# Side-chain changes in a minibinder against FlgN

A lone phenylalanine stands out among the methionines, leucines, tyrosines and arginines of a largely helical site on the bacterial flagellar protein FlgN. Here a 73-residue minibinder is varied against that site, and each trial is made from, and compared with, the best design so far. All structures and effects are predicted, and none rests on a binding measurement.

Target sequence: MANLNELIELLDQQCGDYRAMYSVGLKQRDCVEREDLTGLELAFTRMQELMDRVRLRQRRIPDLGDDRPALASRLETMRNLLYELEDLRSHTQAQAEKLLVQTRGEMRQMGQGRRAYRNDPGARSGTARLYDGVR

Starting binder: MSEESKELYEEVLELKEELKEKLKEKGLPFPPELFQDFIFKVDRNQLNEDEEQLEKDLKEHKKIVEEMIKEVD

Computed backbone of the complex, before any changes:
């Protein structure tokens, strides 16, 4: 079982990576708003790197047990950061879906007066479809 | 995290890698947002010690990834 100082270090590192994820998430949001698809791809790559760090560190964090009260402030900070990350992600996804709907409307308008075979790739989240378009 | 949830979590990660390889073979991008939401929810549910919600979210995510794999095939 890890001692308290080791647990503190692990939680502080996790918190640091959550804060970095939030910064990258703001970049993702800004890129969606500006329709900067190249920047969005770069931000996703950085986010994936941070997610890998967080995931691997989580495996090293044991059941906190009797140490939980001593860590309560850090746990609350981490909890709040995760809720903020979830809210930011949800907002960014809603914006990406909105842009996808607008893009489809514009494509239909541009195709007016010409017969064209359109193959809608199938149902996926709006963010995923926007991301696929950047390729 | 219970042993059952650990097993589900590892299974979801394996399915994600399978999907990633299948999309790569077809020249399609992997949608990273599936993994962002998954990680945030797993970490939050572990901090809240909400094993029931954790298992529910893992099963839901597993189903989503499995459906995407079938769609790519």

## Trial 1: Q36D

Binder Gln36, in helix 2, hydrogen-bonds to target Gln28 and lies against Met47, Met51 and Arg89. What happens when it becomes aspartate?

Result: Predicted binding is reduced, and the starting design stays. The variant cannot be placed reliably on the target. A shorter, charged side chain probably suits the neighbouring methionines poorly and may not reach Gln28.

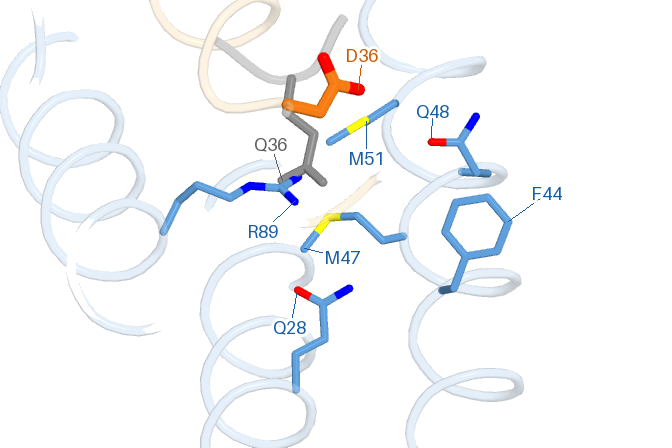
Q36D near target Gln28, Met47, Met51 and Arg89, with the old side chain gray, the new one orange and target residues blue. Dashes in these pictures mark polar contacts in a single prediction; the description keeps to bonds found in a majority of the models.

## Trial 2: E49H

Binder Glu49, in the loop after helix 2, forms a salt bridge with target Arg68. How does histidine compare?

Result: Computed binding goes down sharply, so Glu49 is kept. No dependable binding mode emerges. Histidine is mostly uncharged, and the loss of the charge pair is a likely cause.

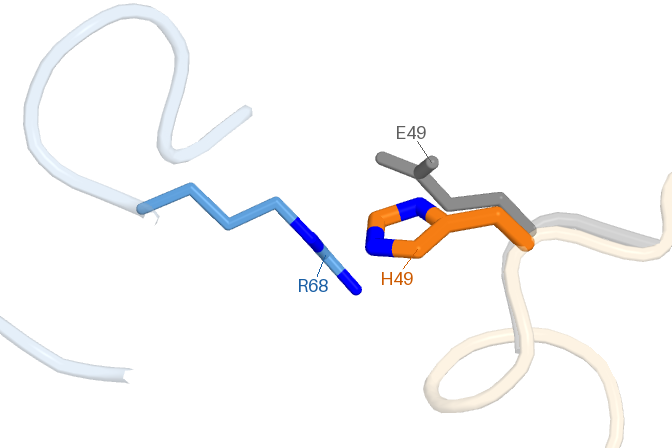
E49H laid onto the earlier pose, beside target Arg68.

## Trial 3: R44I

Binder Arg44, in helix 2, rests against target Tyr83 and makes a salt bridge with Glu86. What does isoleucine do here?

Result: The mutation is predicted to be neutral and is not carried forward. Ile44 meets target Leu82 and Tyr83, and the binder shifts, bringing its Phe40 against target Arg89 while its Phe35 leaves target Met51. New nonpolar contacts may roughly offset the lost salt bridge.

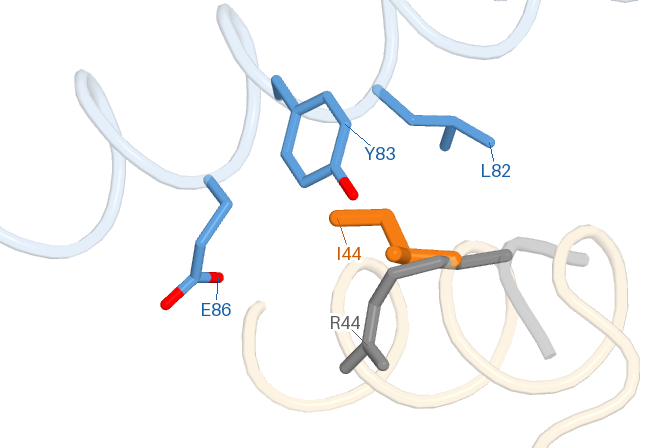
R44I with target Leu82, Tyr83 and Glu86.

## Trial 4: P29G

Binder Pro29, in the loop before helix 2, touches target Arg135. What follows from a change to glycine?

Result: This variant is expected to be a much weaker binder and is set aside. Its position on the target is uncertain. Proline restricts the backbone while glycine frees it, so the loop may lose a useful shape.

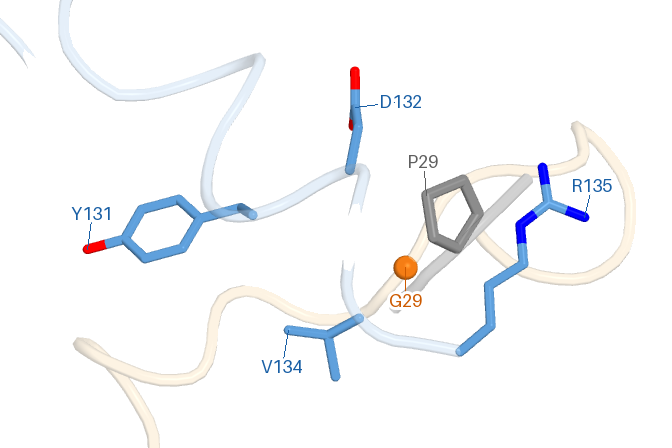
P29G with target Tyr131, Asp132, Val134 and Arg135.

## Trial 5: Y9F/P29E

Binder Tyr9, in helix 1, only grazes target Arg55, while binder Pro29 touches target Arg135. What if they become phenylalanine and glutamate, respectively?

Result: Predicted affinity is far lower, and neither mutation is kept. There is no trustworthy arrangement to inspect. Losing proline is a plausible cause, as with P29G, but the effect of Y9F cannot be separated from it.

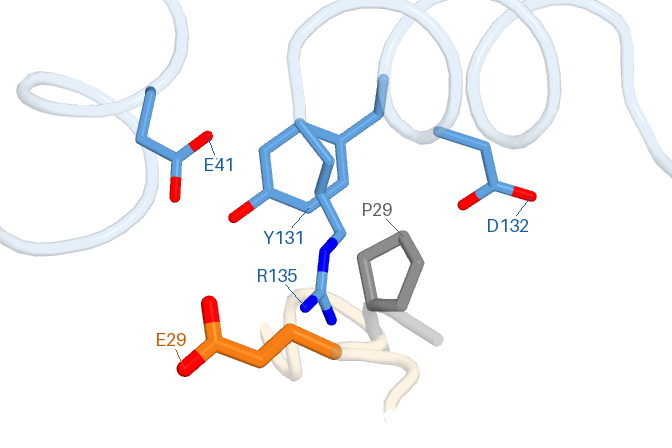
P29E laid onto the earlier pose, near target Glu41, Tyr131, Asp132 and Arg135.

## Trial 6: R44H

How does the design respond when histidine replaces binder Arg44, the partner of target Tyr83 and Glu86?

Result: The mutation is predicted to be strongly deleterious, and arginine stays. The complex is too uncertain to assign contacts. Histidine may offer neither arginine's charge and reach nor the nonpolar fit of isoleucine.

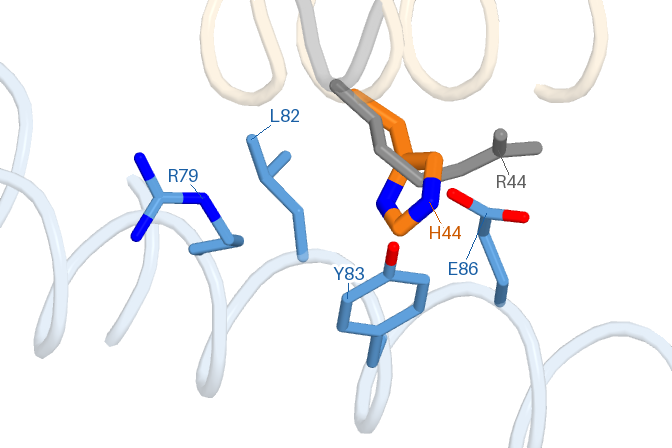
R44H laid onto the earlier pose, with target Arg79, Leu82, Tyr83 and Glu86.

## Trial 7: Q36R

Binder Gln36 hydrogen-bonds to target Gln28, alongside Met47, Met51 and Arg89. What is the effect of arginine in its place?

Result: Predicted binding is greatly reduced, so Gln36 remains. The variant finds no convincing placement. Since both charges fare worse than glutamine, this partly nonpolar spot seems to prefer a neutral hydrogen-bonding group.

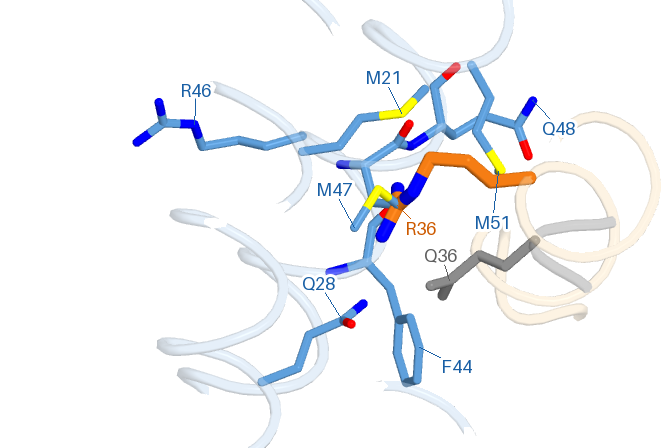
Q36R laid onto the earlier pose, among target Gln28, Phe44, Met47 and Met51.

## Trial 8: E33A

Binder Glu33, early in helix 2, makes only glancing contact with target Arg89. What happens when it is shortened to alanine?

Result: Computed binding goes up markedly, and E33A joins the best design so far. In a shifted pose, Ala33 nestles against target Phe44 and Tyr131, and binder Asp37 adds close contact with its salt-bridge partner, target Arg89. A methyl group probably fits beside these aromatic rings more easily than a carboxylate, which is costly to strip of water.

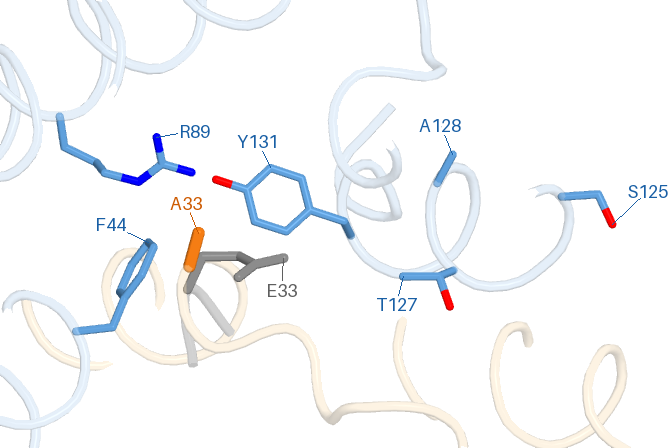
E33A with target Phe44, Arg89 and Tyr131.

## Trial 9: R44K

Binder Arg44 now touches target Leu82 and Tyr83 and still pairs with Glu86. How does lysine fare there?

Result: Predicted affinity is much lower, and Arg44 is retained. No new contacts can be assigned with confidence. Positive charge alone is apparently insufficient, and the length and shape of arginine may matter.

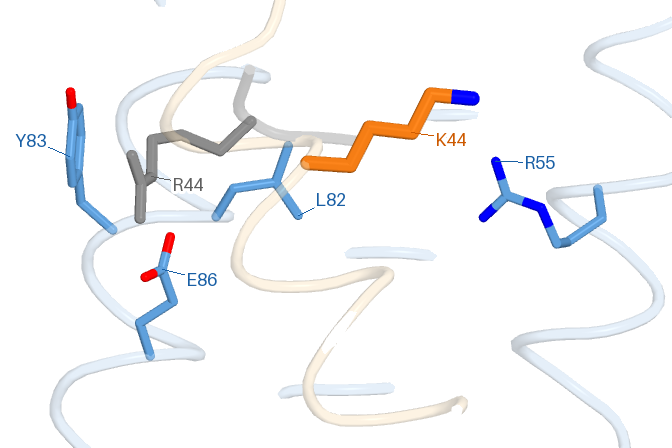
R44K laid onto the earlier pose, near target Leu82, Tyr83 and Glu86.

## Trial 10: E49Y

Binder Glu49 still forms its salt bridge with target Arg68. What does tyrosine do at this loop position?

Result: A much weaker binder is expected, and the mutation is dropped. The binder adopts a different pose, with Tyr49 against target Arg55. Together with E49H, this suggests that the charge pair helps locate this end of helix 2.

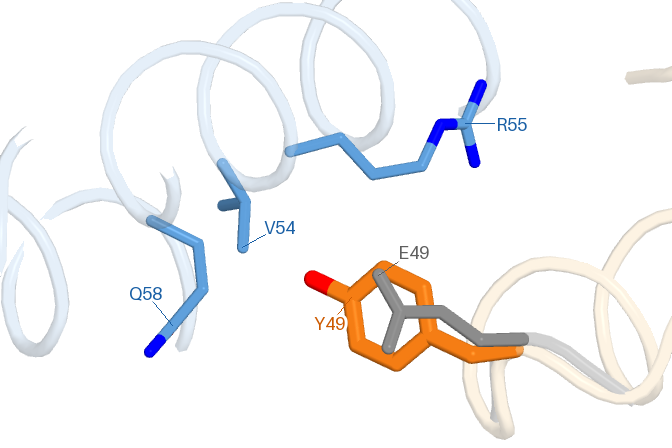
E49Y with target Val54, Arg55 and Gln58, the old binder laid onto the new pose.

## Trial 11: L28V/P32F

Binder Leu28, in a loop, has no consistent target contact, while binder Pro32, in helix 2, lies against target Phe44. What comes of changing them to valine and phenylalanine?

Result: Predicted binding is improved, and both mutations are carried forward. Val28 still has no lasting partner, and Phe32 keeps the contact with Phe44. As the pose shifts, binder Tyr9 meets target Arg55 and binder Ile39 leaves it. Binder Ala33 trades its contact with Phe44 for a backbone hydrogen bond to target Arg89. Contact between two aromatic rings could explain the gain, though neither mutation is tested alone.

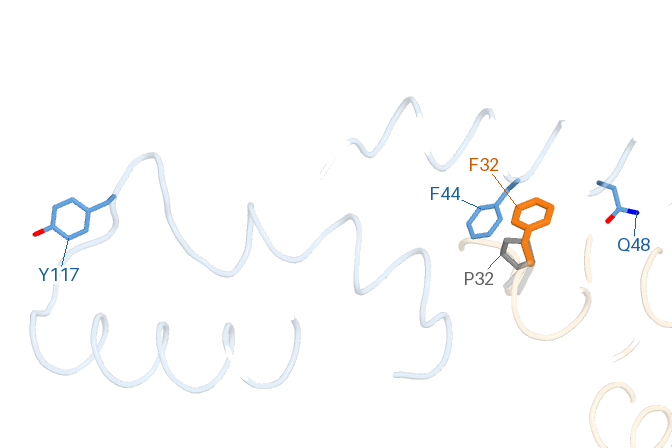
P32F with target Phe44, Gln48 and Tyr117.

## Trial 12: F32L/D37S

Binder Phe32 touches target Phe44, and binder Asp37, also in helix 2, makes a salt bridge with target Arg89. How do leucine and serine compare?

Result: Computed binding goes down steeply, and the pair is discarded. Leu32 reaches target Phe44, Gln48 and Met51, while Ser37 hydrogen-bonds to target Glu86 and touches Arg89. Binder Ala33 loses its backbone bond. The new contacts may not repay the loss of the aromatic pair, the salt bridge or both.

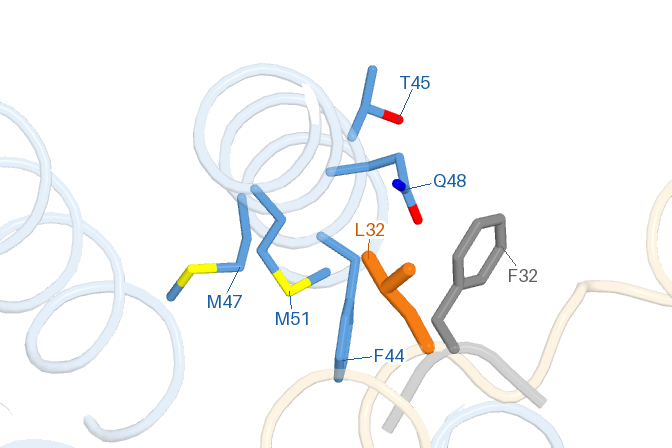
F32L with target Phe44, Gln48 and Met51.

## Trial 13: F40R

Binder Phe40, midway along helix 2, sits against target Leu85 and Glu86. What if it becomes arginine?

Result: The change is predicted to be highly deleterious, so Phe40 stays. The bound arrangement is unresolved. Although Glu86 offers an opposite charge, the surface around Leu85 probably favors a nonpolar ring.

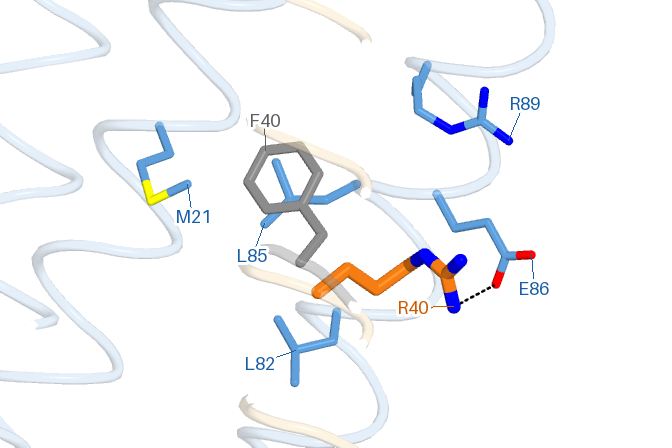
F40R among target Met21, Leu82, Leu85, Glu86 and Arg89.

## Trial 14: D43F/R44I

In helix 2, binder Asp43 hydrogen-bonds to target Tyr18 and touches Leu82, while binder Arg44 engages target Tyr83 and Glu86. What happens with phenylalanine and isoleucine in their places?

Result: Predicted affinity is far lower, and both original residues remain. The binder sits in another pose, with Phe43 against target Met21, Met51 and Val54, and Ile44 against target Thr127. Removing two polar links may cost the helix its alignment. R44I alone is neutral in the starting design, but that different background cannot single out D43F as the cause.

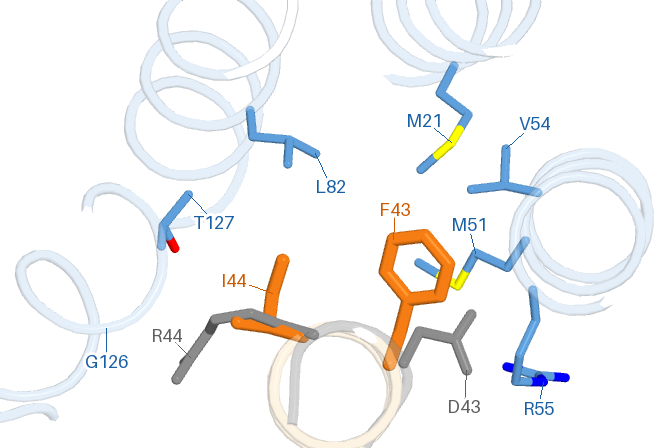
D43F/R44I with target Met21, Met51, Val54 and Thr127, the old binder laid onto the new pose.

## Trial 15: R44M

What does methionine do in place of binder Arg44, which lies on target Tyr83 and pairs with Glu86?

Result: Predicted binding is severely reduced, and methionine is not adopted. Met44 touches target Arg79, Leu82 and Tyr83, but the salt bridge is gone and the pose shifts. Binder Asp37 approaches the like-charged target Glu86, binder Gln36 loses its bond to target Gln28, and binder Ala33 leaves target Tyr131 and Arg89. These knock-on changes may explain why methionine fares worse here than isoleucine does in the starting design.

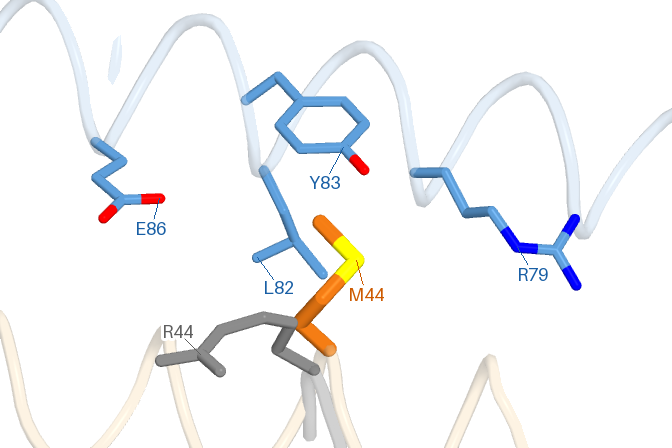
R44M with target Arg79, Leu82, Tyr83 and Glu86.

## Trial 16: F32Y/R44F

Binder Phe32 contacts target Phe44, and binder Arg44 contacts target Tyr83 and Glu86. How does the design fare with tyrosine at 32 and phenylalanine at 44?

Result: The variant is expected to be a far weaker binder and is left behind. Its placement is too doubtful to reveal contacts. The added hydroxyl, the exchange of arginine for a rigid ring, or both could be responsible.

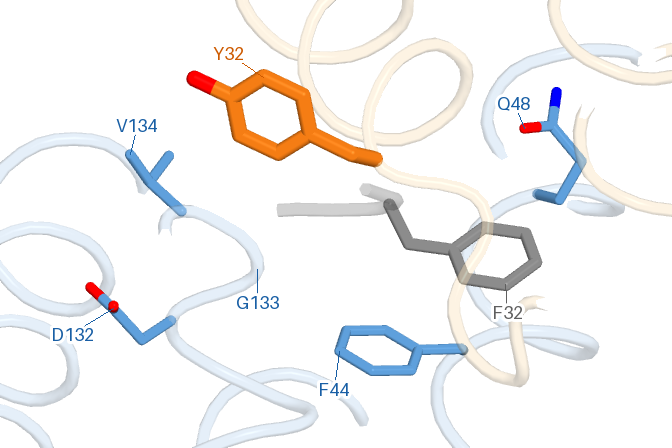
F32Y laid onto the earlier pose, near target Phe44, Gln48 and Val134.

## Trial 17: I39Q

Binder Ile39, in helix 2, now leans on target Met51. What is the effect of glutamine?

Result: The mutation is predicted to be beneficial and is kept. Gln39 still touches Met51, binder Phe40 gains contact with target Met21, and binder Ala33 loses its backbone bond to target Arg89. A more flexible side chain may let the helix settle, but the contacts do not clearly explain the gain.

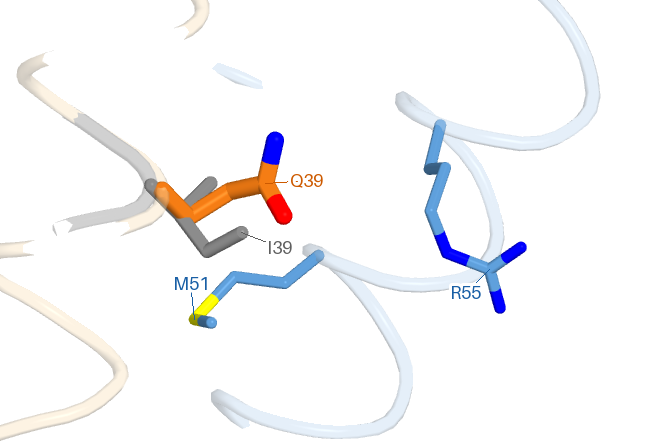
I39Q with target Met51 and Arg55.

## The final design: L28V/P32F/E33A/I39Q

The best design overall carries these four mutations. Its predicted affinity is far higher than that of the starting design, and its interface is modelled with confidence.

Final binder: MSEESKELYEEVLELKEELKEKLKEKGVPFPFALFQDFQFKVDRNQLNEDEEQLEKDLKEHKKIVEEMIKEVD

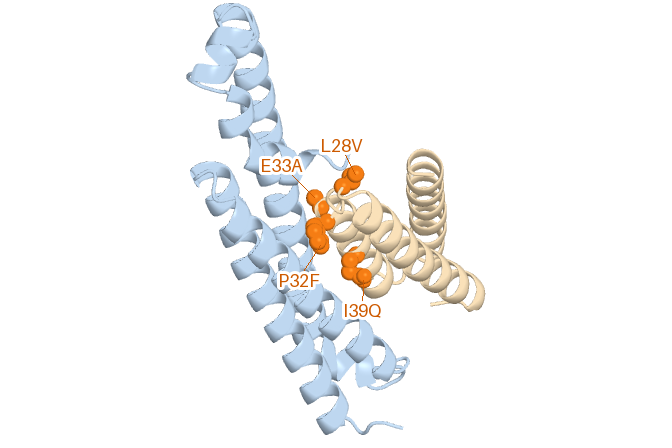
The whole final complex, with the target pale blue, the binder pale orange and the side chains that differ from the start as orange spheres.

## What does FlgN want from a binder?

The predictions favor an interface carried by binder helix 2. Near its start, they favor a small Ala33 beside target Tyr131, and Phe32, introduced together with Val28, against target Phe44. In the middle, they favor neutral Gln36 bonded to target Gln28, glutamine over isoleucine at 39 beside target Met51, and aromatic Phe40 against target Met21 and Leu85.

Polar links appear to align the helix: binder Asp37 with target Arg89, binder Asp43 with target Tyr18, binder Arg44 with target Glu86, and binder Glu49 with target Arg68. The evidence for Asp37 and Asp43 comes only from double mutations. Other modelled contacts go untested, including binder Leu47 against target Leu75 and Met78, and binder Glu10 paired with target Arg59.

On the binder, the predictions argue against a charge at 36 or 40, glutamate at 33, and giving up Pro29 or Glu49. They also favor keeping Arg44, where even lysine is a poor substitute and only isoleucine, in the starting design, breaks even.